# Nanobody mutations at the surface of a Pseudomonas DUF5348 protein

The target is a DUF5348 domain-containing protein from Pseudomonas, and the binder is a 121-residue nanobody.

Target sequence: MAEQFEPEKTYALHYEGDRLGVVRKGLYYEGPEAWQVGEIKDGTFYYNGKSAGTIEGLIVTRTEPKPVTMLRLVPLEE

Starting nanobody: EVQLVESGGGVVQPGRSLRLSCAASGFTSDDYIDHWVRQAPGKGLEWIGNIASSGSTYYNPSLKSLVTISRDDSTNTLYLQMNSLRAEDTAIYYCARSVIFEPGFRYEVYWGKGTLVTVSS

Predicted structure:
Amino acid sequence: MAEQFEPEKTYALHYEGDRLGVVRKGLYYEGPEAWQVGEIKDGTFYYNGKSAGTIEGLIVTRTEPKPVTMLRLVPLEE
Amino acid sequence: EVQLVESGGGVVQPGRSLRLSCAASGFTSDDYIDHWVRQAPGKGLEWIGNIASSGSTYYNPSLKSLVTISRDDSTNTLYLQMNSLRAEDTAIYYCARSVIFEPGFRYEVYWGKGTLVTVSS
């Protein structure tokens, strides 16, 4: 039973144990300044305005930059 | 070597428009995101919006109707067009370039020195 990405929810984007940023209402915010740098739209992860990966369930397969990296969306409460 | 220089600030009357410029030089990477950020007196930083290297733009929803960000790639110059200025738009305006080496892991943010905009009647 795999959870699916829901645009209205808030998620942390993780690489293994490291939190890279936050997805809120489909927009991706990264870094200590928490500026918007990407988005998730129609099953695609965009970074810097470029298609950078795909989303299946709560797994983001990031294809840019190489090498291909698998990231996880972890739901955030509140 | 790398440099961001804002210009176009000054005193402007309420209701007027103003265009700020940010000239970038010395950068060798083409993988970056350009941002406009402002800081009103006694307040924290407020993100205005960005323009990606691809030309795609995103805006702070509360400012979206008042601002337009653009870039002239031939001169490597970033612009912020502001309309219908009000006293609360008085702030130091900064441009910033986030050069991306590894999204989420390695990037470097470069800041301009800022340009002051004072909206006063």

The site spans target strands carrying Y15, L20, E30, W35 to E39, Y47, R62, T69 and L71, and loops carrying E33, N48, G49 and P65. Numbering is sequential along each chain and follows no antibody scheme. Residues belong to the binder unless labelled as the target's.

All structures and binding effects are computed, so experiments might show otherwise. Each design is made from the best one so far, called the template.

## S98K

The S98K variant's predicted affinity for the target increases. The starting nanobody cannot be placed reliably on the target, whereas the variant docks with K98, in CDR3, forming a salt bridge to target E30. This charge pairing probably helps anchor the loop, and S98K is carried forward.

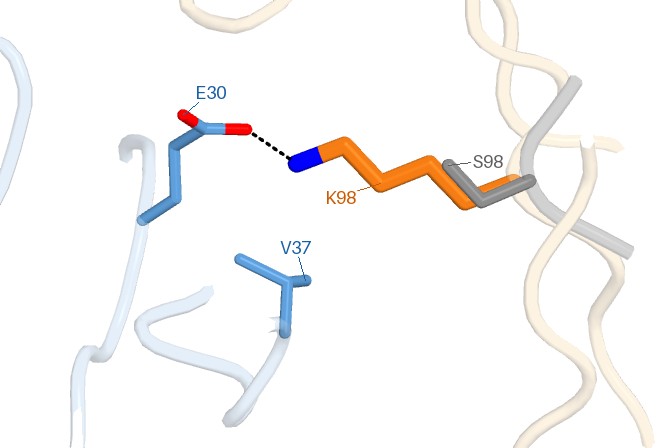
S98K near target E30 and V37, with the old side chain gray, the new one orange and target residues blue. These views use one predicted model apiece and draw its polar contacts as dashes; some don't hold up in repeat predictions, and the text doesn't count them.

## G104A/V109L

The binder with G104A/V109L is a stronger predicted hit than the template. In CDR3, residue 104 trades a backbone hydrogen bond to target E30 for packing against target R62 and P65. L109 still meets target W35, which its larger side chain may cover better, and K98 gains a salt bridge to target E33. Both mutations are kept, their separate contributions unknown.

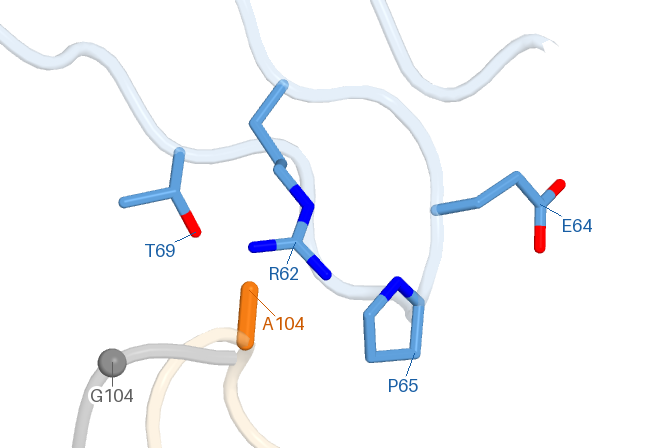
G104A near target R62 and P65, with the old binder laid onto the new pose.

## I33H/F105W

With I33H/F105W, modelled affinity decreases relative to the template. In CDR1, H33 lacks the isoleucine's contact with target Y47, and D31 loses its hydrogen bond to target N48. In CDR3, W105 adds target T69 and L71 to its contacts with target Y15 and L20. The CDR1 losses may outweigh that extra packing, and the template stays.

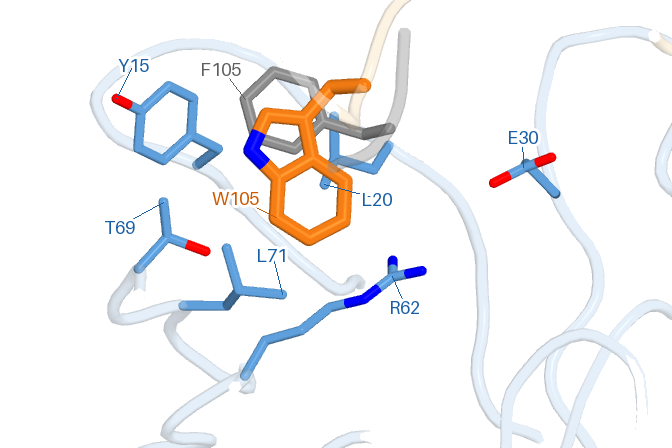
F105W among target Y15, L20, T69 and L71.

## A52G/S54G

The A52G/S54G binder is predicted to outperform the template. In CDR2, residue 52 now only grazes target N48, and residue 54 gives up its faint contact with target N48 and G49. The contacts do not explain the gain, though glycines may let the loop settle with less strain. The pair joins the template.

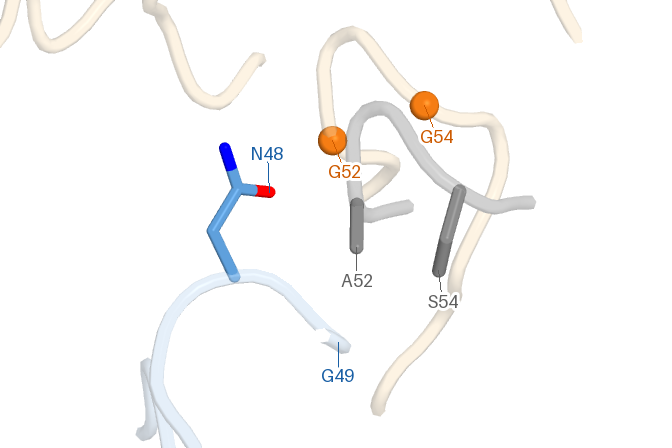
A52G and S54G beside target N48 and G49.

## Y58K/P103D

The Y58K/P103D variant is expected to engage the target far less strongly than the template does. It has no reliable binding geometry. In the template, Y58 of CDR2 lies along target Q36 to G38 and hydrogen-bonds to target E39, while P103 of CDR3 only brushes the target. Losing the aromatic ring is a plausible cause, although D103 may contribute. Neither mutation is kept.

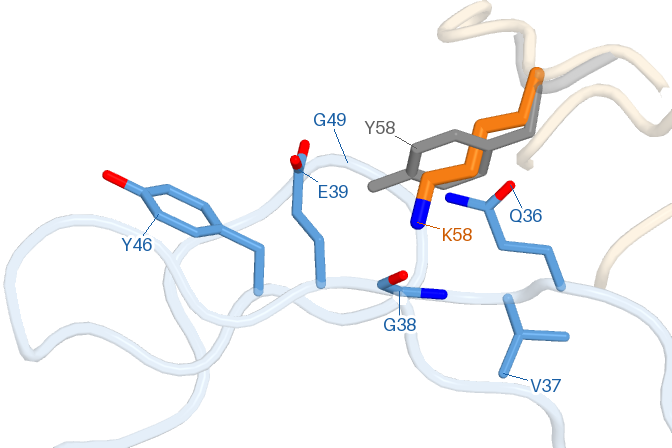
Y58K laid onto the earlier pose, beside target Q36 to E39.

## A104G/F105Y

For A104G/F105Y, predicted binding is about steady. G104 exchanges packing on target R62 and P65 for glancing contacts, and Y105 adds target L71 to the phenylalanine's partners. Y107 loses its hydrogen bond to target E33. Gains and losses may cancel, and the template is unchanged.

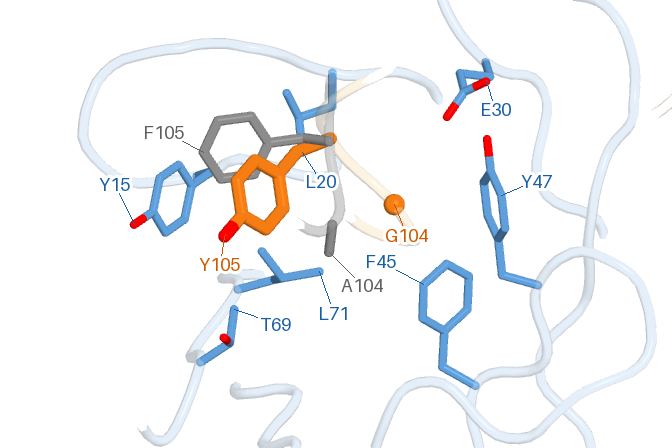
A104G and F105Y with target Y15, L20, Y47 and L71.

## A104P

The A104P variant's computed affinity is roughly maintained. Proline lacks the alanine's contacts with target R62 and P65, while F105 reaches target L71. Packing by residue 104 therefore seems dispensable or readily compensated. The template retains alanine.

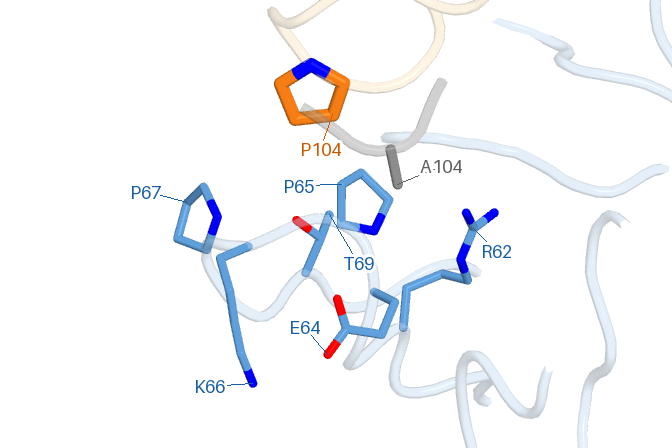
A104P near target R62 and P65.

## S56T/P103G

The binder with S56T/P103G is modelled as a stronger hit than the template. In CDR2, T56 rests on target G49, replacing serine's hydrogen bonding to the backbone of target N48 and G49. Residue 103 remains peripheral, but F105 gains target R62 and P65, perhaps because glycine lets CDR3 adjust. Both mutations are carried forward, and neither can be credited alone.

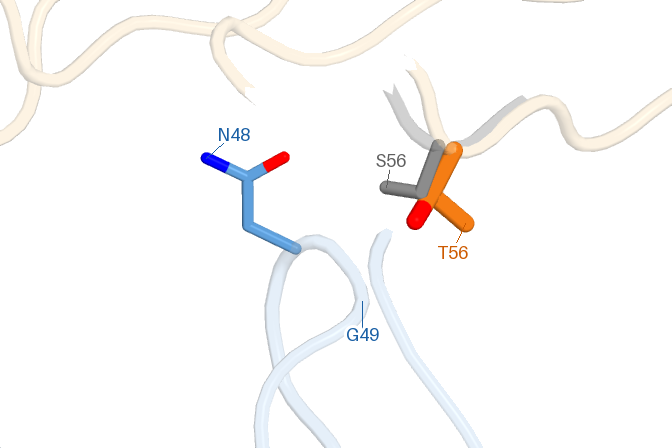
S56T beside target N48 and G49.

## N50D

With N50D, predicted affinity falls sharply relative to the template. N50, in CDR2, hydrogen-bonds to the backbone of target Q36, and the variant cannot be docked with confidence. Aspartate has a similar shape but lacks the amide's hydrogen-bond donor and brings negative charge to an acidic site. Either could explain the loss, and N50 stays.

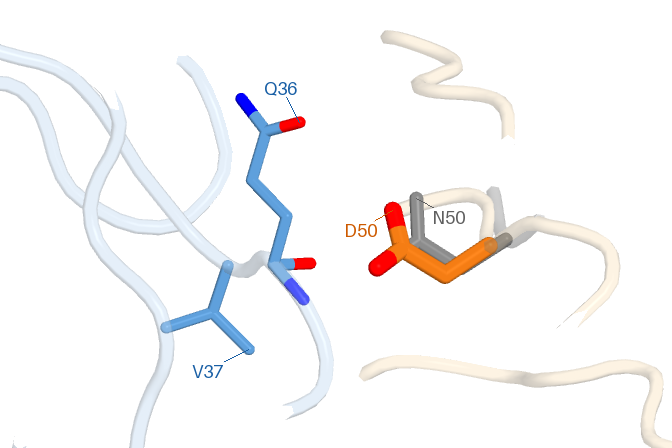
N50D laid onto the earlier pose, beside target Q36 and V37.

## T56N/F105R

The T56N/F105R binder is predicted to underperform the template by a wide margin. R105 hydrogen-bonds to target T69 but loses target L20, R62, P65 and L71. A cation probably suits this largely nonpolar, arginine-edged patch poorly. N56 adds contact with target N48, yet Y32 and S53 lose their hydrogen bonds to that residue. The pair is dropped.

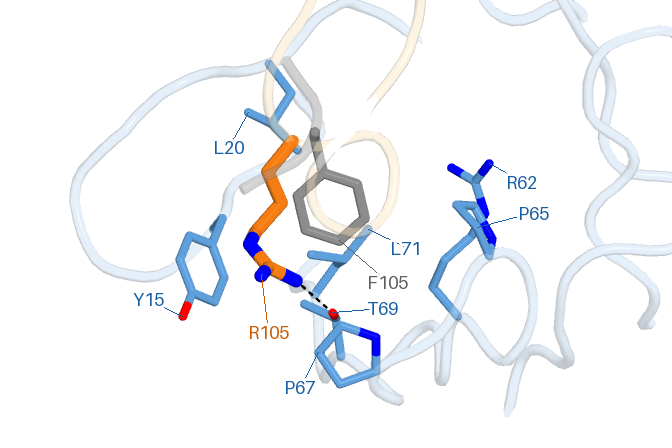
F105R among target Y15, L20, R62 and T69.

## I33V/Y107N

The I33V/Y107N variant is modelled to engage the target much less strongly than the template does. The shorter V33 no longer reaches target V37. In CDR3, N107 hydrogen-bonds to target E30 and Y47, but lacks tyrosine's packing on target E30 and E33 and its hydrogen bond to the latter. The new bonds apparently do not repay these losses, and the template stands.

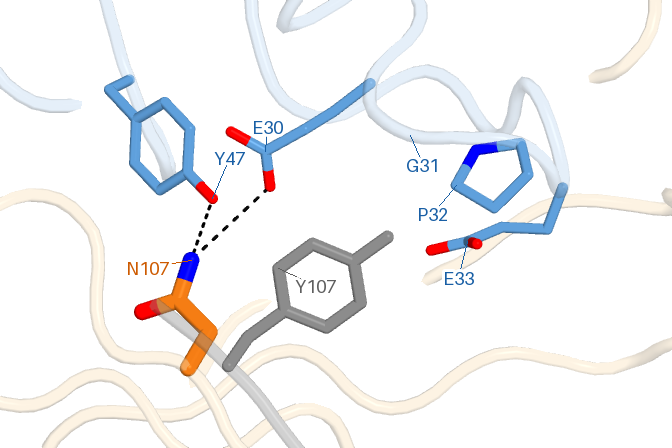
Y107N with target E30, E33 and Y47.

## G52A/Y107F

For G52A/Y107F, computed binding is much lower. Without a hydroxyl, F107 loses the hydrogen bond to target E33 and only skims target E30. A52 regains packing on target N48, while T56 leaves target G49 and Y58 leaves target V37 and G38, suggesting that CDR2 shifts. Either mutation could be responsible, and neither is retained.

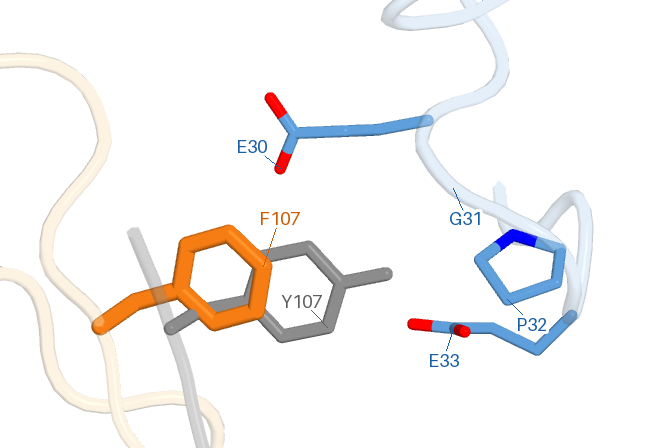
Y107F beside target E30 to E33.

## F105Y

The F105Y variant's predicted affinity decreases. Y105 keeps target Y15 and L20 but loses target R62, P65, T69 and L71. The hydroxyl may prevent the ring from seating fully. Since tyrosine is tolerated alongside A104G in an earlier template, its cost seems to depend on the surrounding loop. F105 stays.

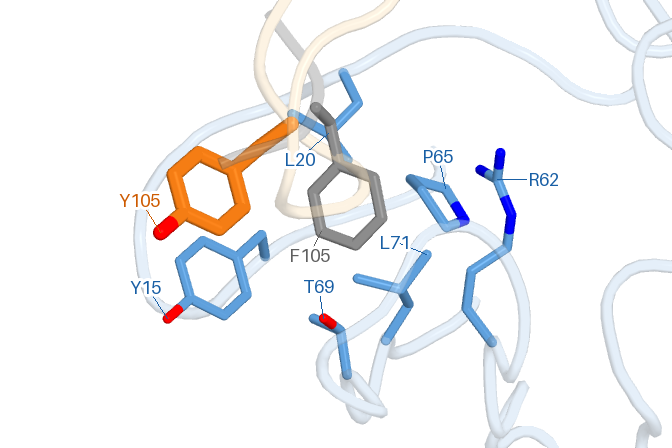
F105Y among target Y15, L20, R62 and P65.

## G52P/A96S

The binder with G52P/A96S is a far weaker predicted hit than the template. P52 presses on target N48 and G49, and despite new backbone hydrogen bonds nearby, T56 and Y58 lose the same contacts as with G52A/Y107F. S96, in CDR3, still touches target W35, where a polar group may be less suitable. Both are discarded.

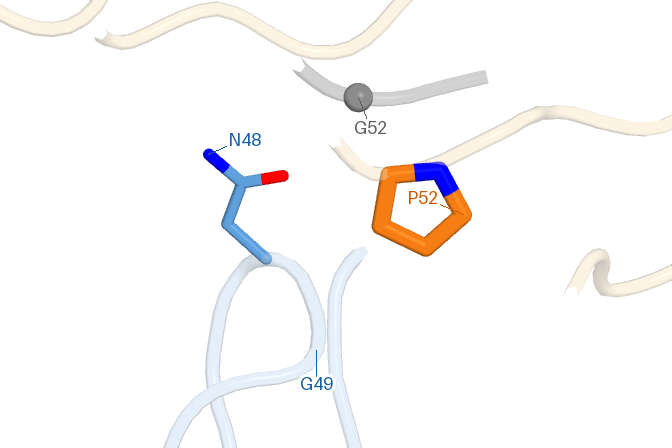
G52P beside target N48 and G49.

## G52Y/T56N

With G52Y/T56N, modelled affinity drops steeply relative to the template. No dependable complex emerges, so the new contacts are unknown. G52 and T56 sit by target N48 and G49, and a tyrosine might crowd that loop, although N56 could also contribute. The template is unchanged.

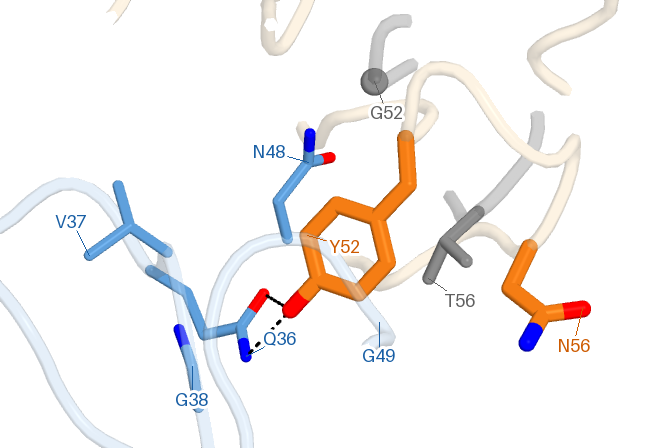
G52Y/T56N laid onto the earlier pose, near target V37, N48 and G49.

## Y58F

The Y58F binder is expected to underperform the template greatly. Removing the hydroxyl eliminates the hydrogen bond to target E39, and the ring loses target V37. Farther away, K98 loses its salt bridge to target E33 and F105 its contact with target P65. The hydroxyl may thus help orient the whole binder, and Y58 is retained.

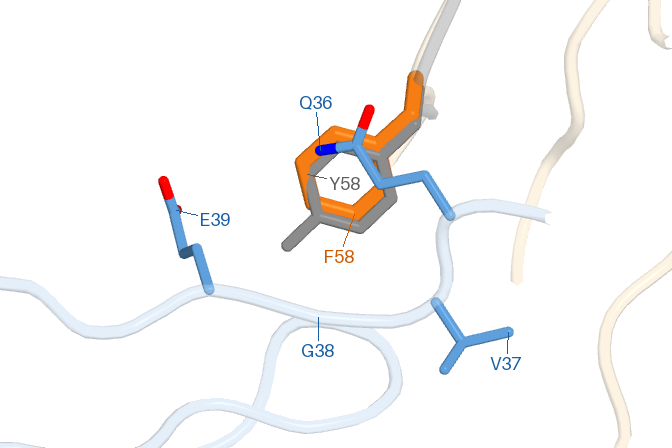
Y58F along target Q36 to E39.

## S53T/A104G

The S53T/A104G variant is predicted to engage the target less strongly than the template does. In CDR2, T53 loses serine's hydrogen bond to target N48, possibly because branching redirects the hydroxyl. G104 makes only marginal contacts where alanine had no lasting ones, and target R62 gains a backbone hydrogen bond from G103 while losing F105. Neither mutation is adopted.

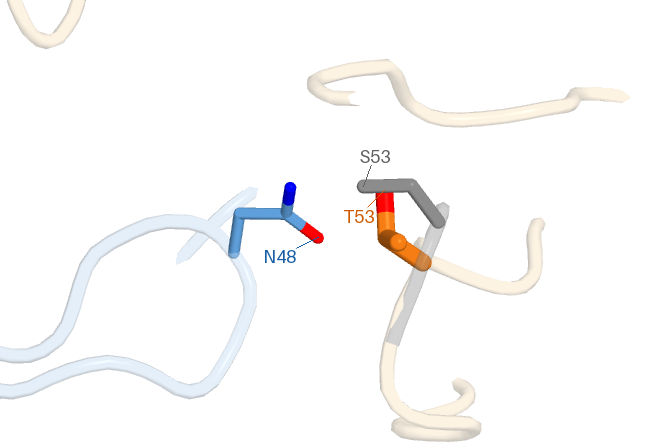
S53T beside target N48.

## S98K/G104A/V109L/A52G/S54G/S56T/P103G

The best design combines these seven mutations. It is predicted to bind far better than the starting nanobody, with a confidently modelled interface.

Final sequence: EVQLVESGGGVVQPGRSLRLSCAASGFTSDDYIDHWVRQAPGKGLEWIGNIGSGGTTYYNPSLKSLVTISRDDSTNTLYLQMNSLRAEDTAIYYCARKVIFEGAFRYELYWGKGTLVTVSS

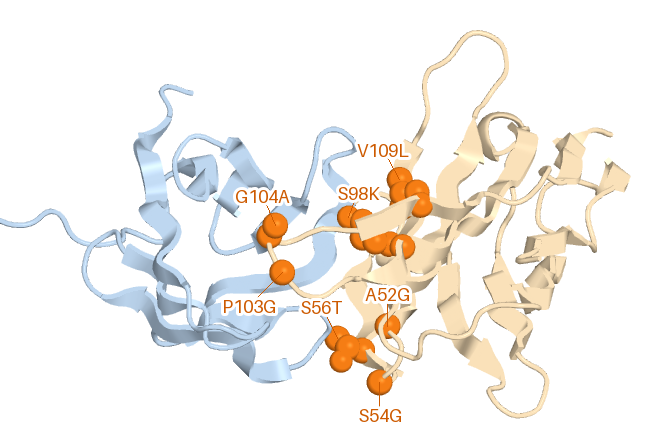
The final complex, with the target pale blue, the binder pale orange and side chains that differ from the start as orange spheres.

The predictions favor a lysine at 98 to pair with target E30 and E33, supported by a tyrosine at 107. They also favor nonpolar and aromatic packing around target W35, supplied by H35, A96, L109 and framework residues V37, W47 and W111. Phenylalanine at 105 suits the patch around target Y15 and L20, and isoleucine at 33 reaches target V37.

Along target Q36 to E39, the preferred side chains are a neutral amide at 50 and a tyrosine at 58, where even conservative single mutations carry large predicted costs. Opposite target N48 and G49, the models prefer small residues: G52, S53, G54 and T56. Glycine also suits 103, while 104 appears comparatively tolerant.

The predictions disfavor an acid at 50, loss of the hydroxyl at 58 and, in the final loop, tyrosine at 105. Bulk at 52, arginine at 105 and replacement of Y107 also look best avoided, although that evidence comes only from paired mutations.